# Fitting a helical minibinder to a tRNA deaminase

How does a small protein grip a surface that is part grease and part charge? This site on tRNA-specific adenosine deaminase from Actinomycetota offers largely hydrophobic strands bordered by loops with charged side chains. Covering nonpolar groups pays, but any polar group stripped of water needs a new partner.

The target: MLDVAVAEARAGLAEGGIPIGAALFSVDGTLLGRGHNRRVQDDDPSMHAETAAFRNAGRQRDYRKTIMVTTLSPCWYCSGLVRQFTIGAVLIGEARTFHGGHDWLAEHGVEVTVLDDERCVGLMTDFIAARPELWNEDIGEPS

The starting 68-residue minibinder: SRLERVGEEAERLAAESPFVEARLAVKVWLRVVREDEERGELGEEEAEEIREALRRIMRRQEEAEAAQ

Structure prediction before any mutation:
């Protein structure tokens, strides 16, 4: 599951974007959709990795048996997406470079696992060092 | 049946996936079973049978993980 999200993060980076990837799986292991942050690629700051994967999964009638896998802790509105549609769980690559809404999700019954995956940490650490202004824009902290 | 389907999905995932993914899937199923029981869509006896099967799978995963 996480390997797919990491591949999306790397694809996004190769395109010049922010290296955050995500995927939506059913609990049986079926990949429903995958995507990466598209702030740069689509000139769309609302298109985070989680929203891209969710959109690419197509319309589902029931999200309770799904797992959102993401390389980075979901931000506030992506956490809202998980909660709104009752996505069953979030599998998070790392929360070291950004701590979003996963504590709030856990408080509201979403199963949350943070793997602290070195690939995910390395991708973000290197990106923030190279393009801090772009990252600051995506988290609402422009300077 | 729901029990057979849940058991088959969980066992396949446990056999083919890292412990974290299998554990996560089991936890999601436990929540779904609880919600279905609360909504009257799953009988109390059937829900308990499914919970028992899921807890057994989780224990097996925890024991395998600890043995590493």
């Amino acid at each position: 599951m996480l390997d797919v999200a990491v591949a999306e993060a790397r694809a996004g980076l190769a395109e010049g974007g922010i290296p955050i990837g995500a995927a939506l799986f059913s609990v049986d292991g079926t990949l429903l959709g995958r995507g990466h942050n598209r702030r740069v690629q689509d000139d769309d700051p609302s298109m985070h990795a989680e929203t891209a994967a969710f959109r690419n999964a197509g319309r589902q009638r029931d999200y309770r048996k799904t797992i959102m896998v993401t390389t980075l802790s979901p931000c506030w509105y992506c956490s809202g997406l998980v909660r709104q549609f009752t996505i069953g769980a979030v599998l998070i690559g790392e929360a070291r470079t950004f701590h979003g809404g996963h504590d709030w999700l856990a408080e509201h019954g979403v199963e949350v696992t943070v793997l602290d995956d070195e690939r995910c940490v390395g991708l973000m650490t290197d990106f923030i060092a190279a393009r801090p202004e772009l990252w600051n824009e995506d988290i609402g902290e422009p300077s | 049946s729901r029990l057979e389907r849940v058991g088959e999905e969980a066992e396949r995932l446990a056999a083919e996936s890292p412990f974290v993914e299998a554990r996560l899937a089991v936890k999601v199923w436990l929540r779904v079973v609880r919600e279905d029981e609360e909504r009257g869509e799953l009988g109390e006896e059937e829900a308990e049978e499914i919970r028992e099967a899921l807890r057994r799978i989780m224990r097996r995963q925890e024991e395998a993980e600890a043995a590493q």

All structures and binding effects here are computed predictions, and experiments might disagree. The starting design has no reliably modelled position on the target. Each candidate makes substitutions in the incumbent, the best design so far, and is compared with it.

## Helices 1 and 2 and the target's loops

To start simply, what does L3→A + R31→K do to affinity?

Prediction: it raises it, and both substitutions carry forward. The binder now has a well-defined position, with K31 on helix 2 hydrogen bonding to the backbone of target G88 and G109. Lysine's ammonium group is a natural partner for backbone carbonyls. A3, on helix 1, makes no lasting contact, but the two arrive together, so neither gets sole credit.

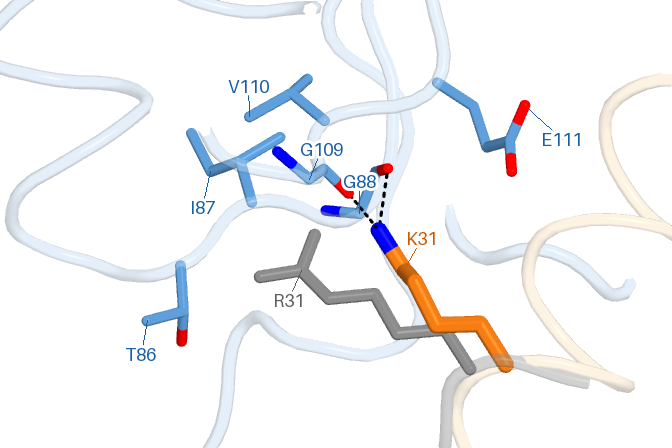
R31→K near target G88 and G109, with the old side chain gray, the new one orange and target residues blue. Throughout, dashed lines are the polar contacts of just the one model drawn; only those that persist from model to model count as bonds in the text.

Gain, loss or no change from A15→E?

Prediction: no real change, so the incumbent stays. Neither side chain at this helix 1 position engages the target. Elsewhere, binder R2 approaches the similarly positive target K65, with no evident net cost.

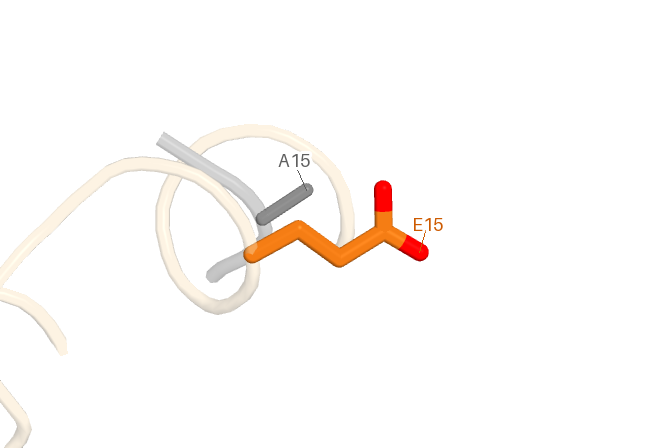
A15→E, with no target residue close enough to draw.

Is the E35→Q candidate a stronger binder than the incumbent?

Prediction: no, about equivalent, and E35 stays. On helix 2, a salt bridge to target R64 becomes a hydrogen bond. A neutral polar partner of similar length apparently serves this arginine about as well.

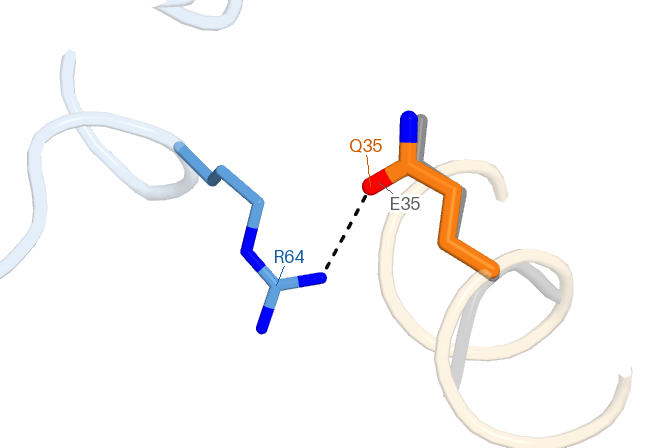
E35→Q beside target R64.

Does A10→V strengthen the binder's hold?

Prediction: yes, and V10 is kept. Neither residue at this helix 1 position makes steady target contact, and binder V28 stops resting against target E111. The contacts do not explain the gain.

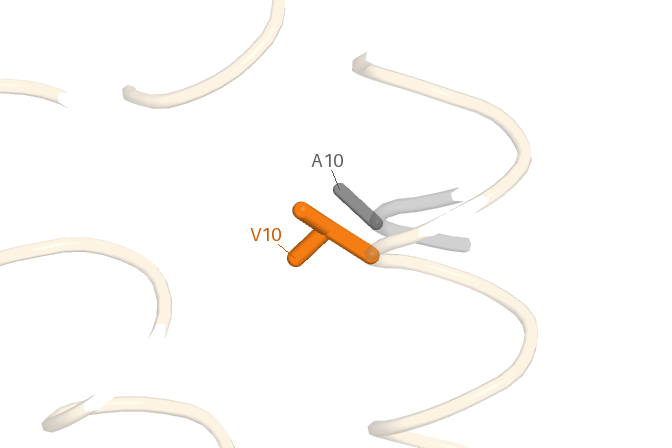
A10→V, with no target residue in range.

Would L24→Y + K31→L + E35→N be preferred for engaging the target?

Prediction: no, the incumbent binds far better, and the candidate cannot be placed reliably. In the incumbent's helix 2, L24 nestles against target I67, A89, L91 and E111, K31 bonds to the target backbone, and E35 pairs with target R64. Tyrosine adds bulk, leucine's side chain cannot hydrogen bond, and asparagine is shorter and neutral. Any of these could contribute.

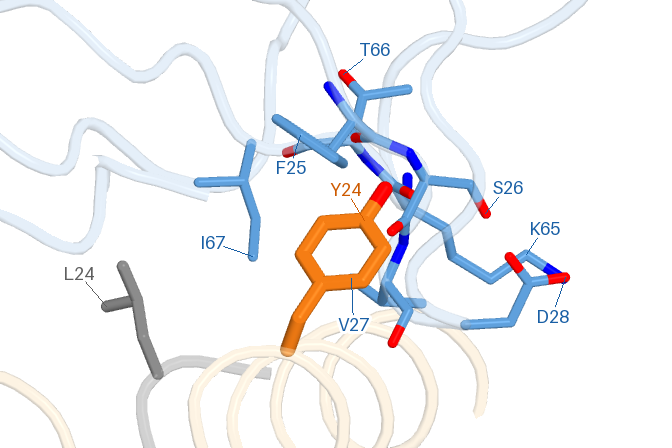
L24→Y, with the candidate laid onto the earlier design's pose, near target V27, K65 and I67.

Does G7→E + S17→V + W29→Y disrupt association?

Prediction: no, it promotes it, and all three are kept. On helix 2, W29 lies against target V27 and K65, whereas the smaller Y29 touches only V27. Positions 7 (helix 1) and 17 (a loop) make no steady contact before or after, and binder R2 nears target K65. Replacing glycine may steady the helix, but the source of the gain is unresolved.

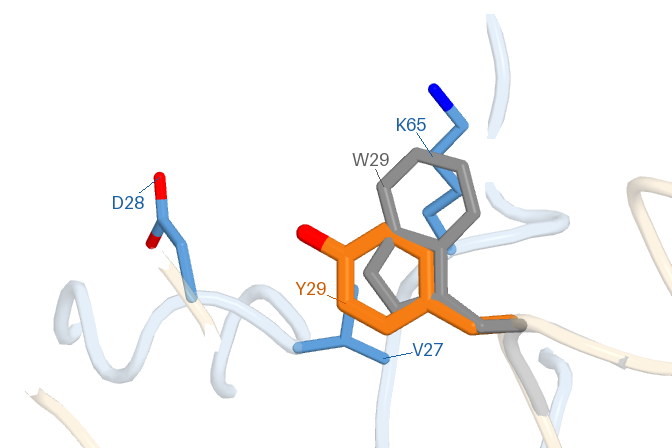
W29→Y near target V27, D28 and K65.

## Helix 3

What does A64→R do to affinity?

Prediction: it leaves it about the same, so alanine stays. Neither residue at this helix 3 position holds onto the target. A new contact between binder L13 and target G29 brings no apparent benefit.

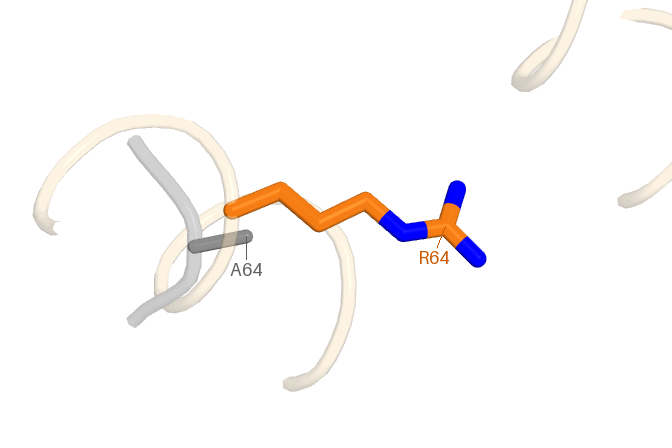
Binder A64→R, with no target residue near enough to show.

Does A53→M bring a gain, a loss or no change?

Prediction: a gain, and M53 joins the incumbent. This helix 3 position has no lasting target contact either way. Methionine might improve packing within the binder, though that is conjecture.

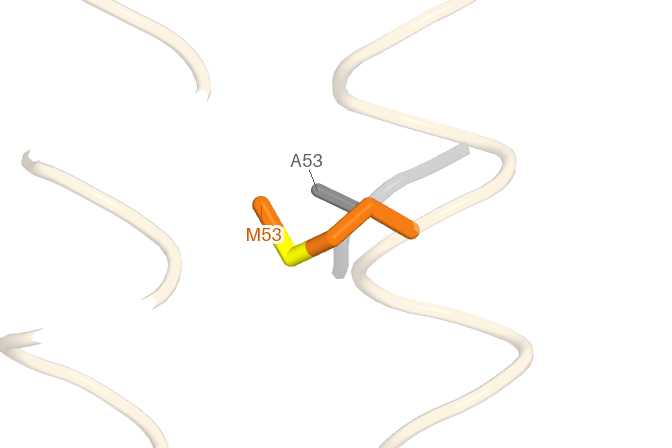
A53→M, with no target residue within drawing distance.

## The surface from target V27 to L115

Is Y29→K + K31→Y a stronger binder than the incumbent?

Prediction: no, far weaker, with no dependable binding geometry. The incumbent's Y29 covers target V27, while its K31 touches target G88 and bonds to the G88 and G109 backbone. Exchanging ring and charge may mismatch both spots, though their effects cannot be separated.

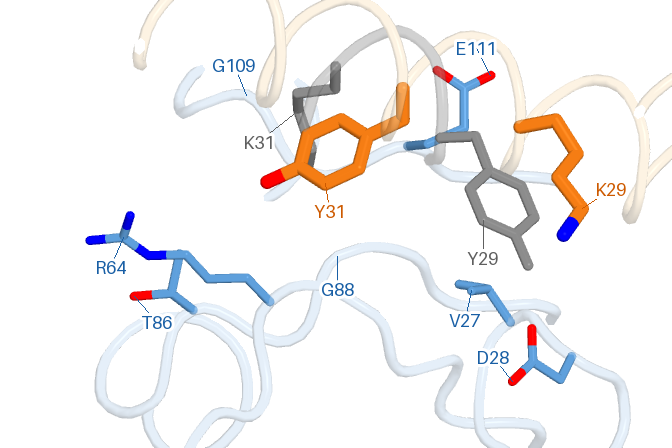
Y29→K and K31→Y near target V27, G88 and G109.

Does L13→I + A25→E tighten the binder's grip?

Prediction: no, binding gets much weaker and the complex becomes uncertain. L13 on helix 1 only grazes target V27, D28 and G29, while A25 on helix 2 sits against V27. A larger, charged glutamate may fit poorly beside that valine, and isoleucine's branching could also unsettle helix 1.

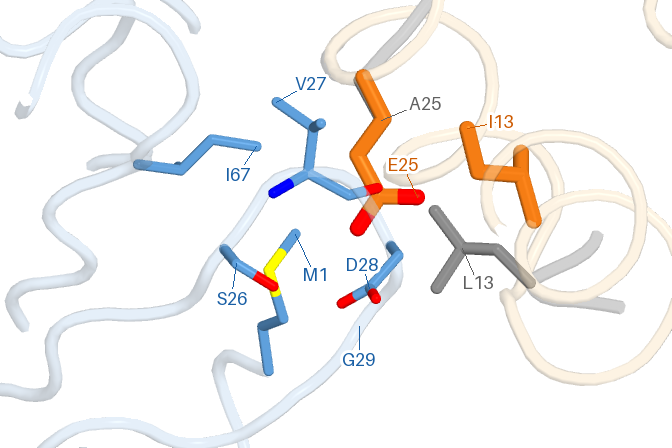
L13→I and A25→E near target V27, D28 and G29.

Would V20→P be preferred over the incumbent?

Prediction: yes, it binds better and is kept. Both residues lean on target L115, and binder A25 loses its contact with target V27, so contacts offer little explanation. Proline often suits the beginning of a helix and may help set the shape of helix 2 here.

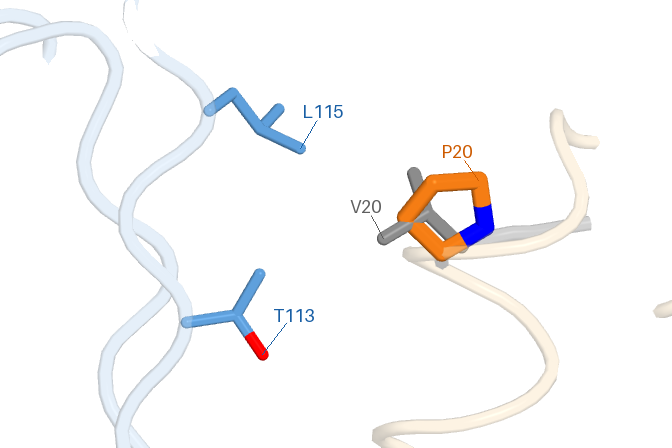
V20→P near target T113 and L115.

Does L24→Y disrupt association with the target?

Prediction: yes, severely, leaving no credible bound arrangement. The incumbent's L24 fits against target A89, L91, E111 and T113. This strand surface appears to suit a compact aliphatic side chain better than a long ring with a hydroxyl. Tyrosine here might also have sufficed to undo the earlier triple substitution containing it.

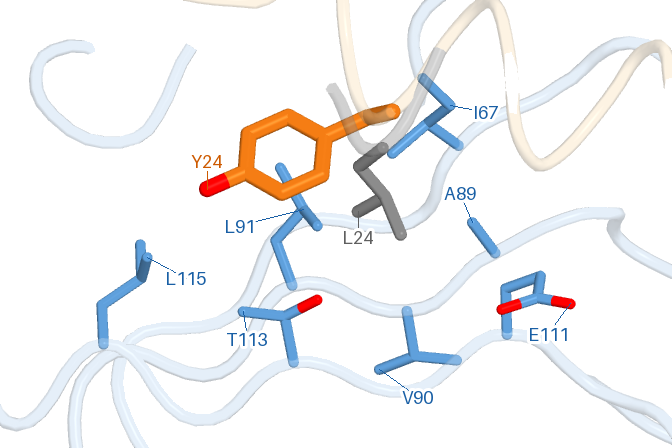
L24→Y facing target A89, L91, E111 and T113.

## The ends of helix 2, and helix 3

What happens to affinity with E21→N + V32→T + E35→T?

Prediction: it drops sharply, and the binder's placement is unresolved. Along the incumbent's helix 2, E21 hydrogen bonds to the backbone of target M1 and L2 and touches M1 and L91. Binder V32 rests on target R64 and K65, and E35 pairs with that arginine. Shorter replacements for the glutamates may not reach, while threonine at 32 makes a nonpolar contact more polar. The blame cannot be divided.

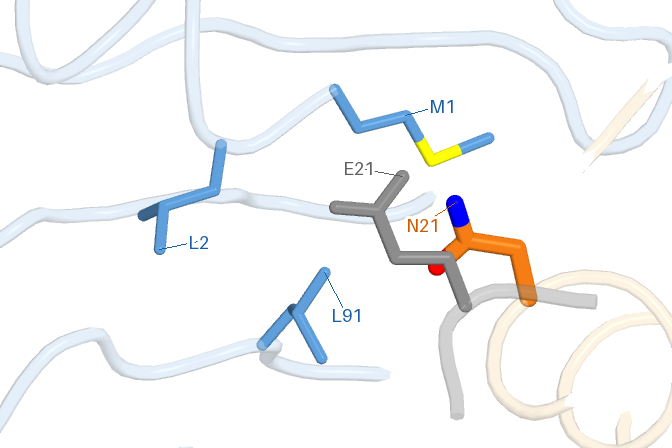
E21→N near target M1, L2 and L91.

Gain, loss or no change from R51→L?

Prediction: a large loss. Neither residue at this helix 3 position steadily touches the target. Binder K31 stops packing against target G88, and binder R2 leaves target K65, but these shifts hardly explain so large an effect. R51 may support the binder's own fold.

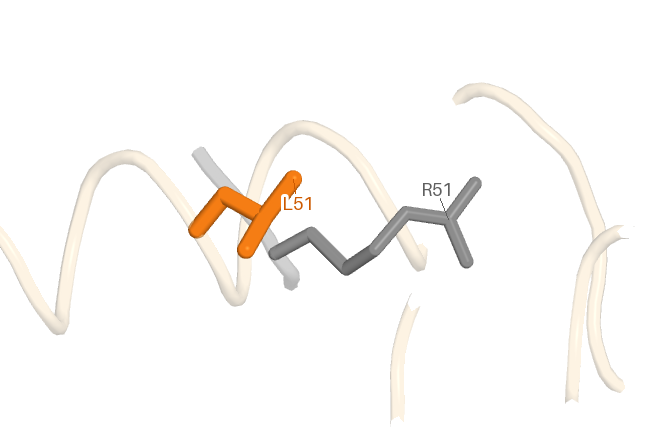
R51→L, with the old binder laid onto the new pose and no target residue in range.

## Charged residues around the strands

Does K27→I + K31→L + V32→L make a stronger binder than the incumbent?

Prediction: no, a far weaker one, without a clear docking position. On the incumbent's helix 2, K27 lies along target E111, K31 bonds to target G88 and G109, and V32 meets target R64 and K65. Every candidate that replaces K31 fares badly, which suggests its hydrogen bonds matter, although none changes it alone.

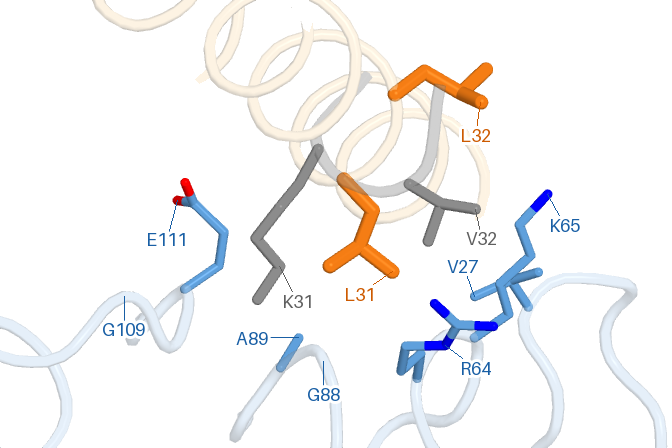
K31→L and V32→L near target R64, K65, G88 and G109.

Does E9→D + L24→S + E35→R strengthen the hold?

Prediction: no, it weakens greatly, and no convincing complex emerges. On helix 1, E9 touches the likewise negative target D28, and aspartate keeps that charge. Serine probably gives up L24's hydrophobic contact with the strands, while arginine at 35 could repel target R64. Both are plausible causes, but neither is isolated.

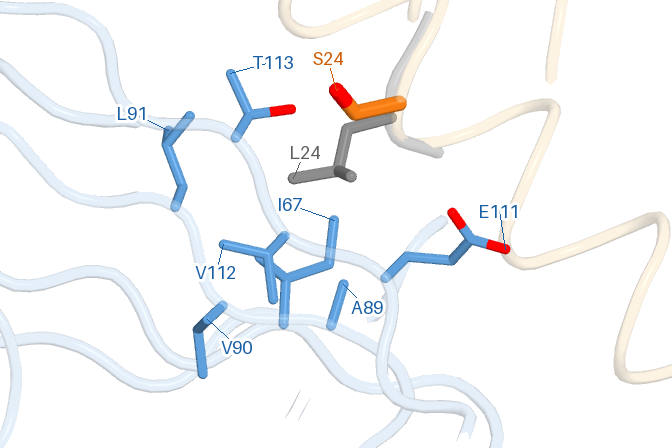
L24→S, with the candidate laid onto the earlier design's pose, near target A89, L91, E111 and T113.

Would Y29→E be preferred for engaging the target?

Prediction: no, neither design binds clearly better, so Y29 stays. Glutamate retains contact with target V27 and adds packing and a salt bridge with target K65. Binder A25 regains V27, and binder R2 moves off K65. The cost of removing water from the charges may offset these attractions.

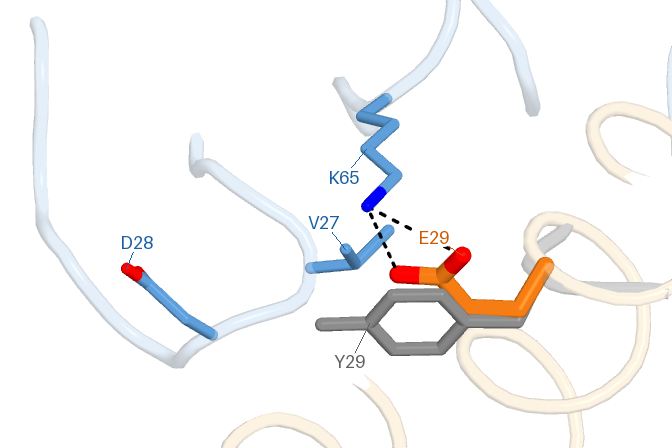
Y29→E near target V27, D28 and K65.

Does L13→I + E21→S + Y29→K disrupt association?

Prediction: yes, badly, and the bound position becomes uncertain. The incumbent's L13 brushes target V27 and G29, its E21 bonds to the backbone of target M1 and L2, and its Y29 covers V27. Serine may be too short to keep those bonds, but the other two substitutions also appear in earlier losing candidates, so the cause stays open.

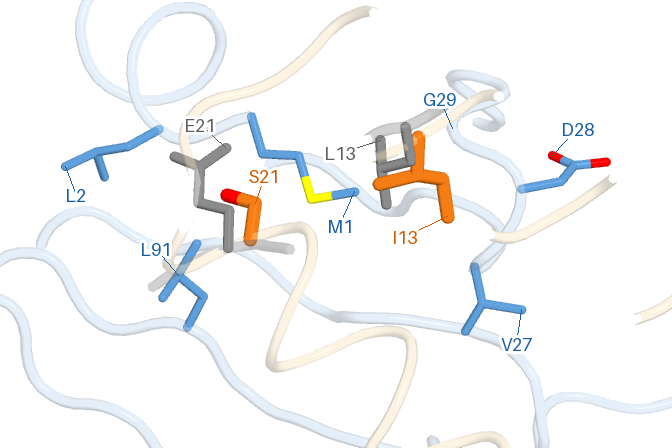
L13→I and E21→S near target M1, L2, V27, G29 and L91.

## What this target wants

The best design carries L3→A + G7→E + A10→V + S17→V + V20→P + W29→Y + R31→K + A53→M. It is predicted to bind far better than the starting design, through a confidently modelled interface.

Its sequence: SRAERVEEEVERLAAEVPFPEARLAVKVYLKVVREDEERGELGEEEAEEIREMLRRIMRRQEEAEAAQ

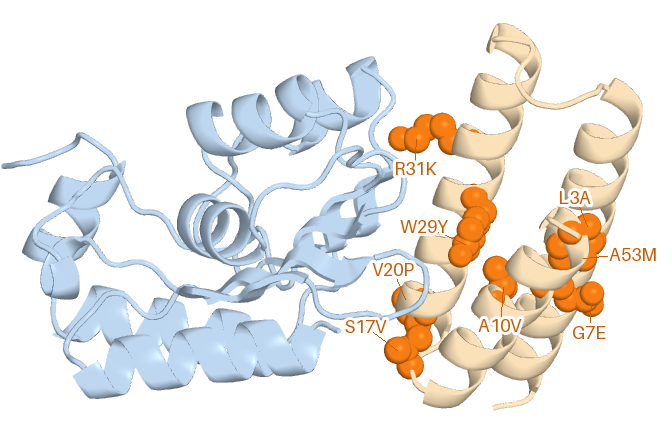
The final complex, with the target pale blue, the binder pale orange and side chains that differ from the start as orange spheres.

Binder helix 2 carries the modelled interface. At its center, the predictions favor compact hydrophobic side chains: L24 on the target's strands, flanked by P20 against target L115 and V28, never varied, against target V27, G88 and A89. Binder V32 meets target R64 and K65, and K27 lies along target E111.

Around that center, they favor polar side chains with reach: glutamate at 21 for the backbone of target M1 and L2, and lysine at 31 for that of target G88 and G109. Glutamate or glutamine at 35 suits target R64, which also pairs with binder D36. Position 29 accepts tyrosine or glutamate. Away from the interface, V10, R51 and M53 are favored for reasons the contacts do not reveal.

The predictions argue most directly against tyrosine at 24 and leucine at 51. On the weaker evidence of combined substitutions, they also discourage shortening 21, serine at 24, glutamate at 25, lysine at 29, replacing K27, K31 or V32, and short or positive side chains at 35.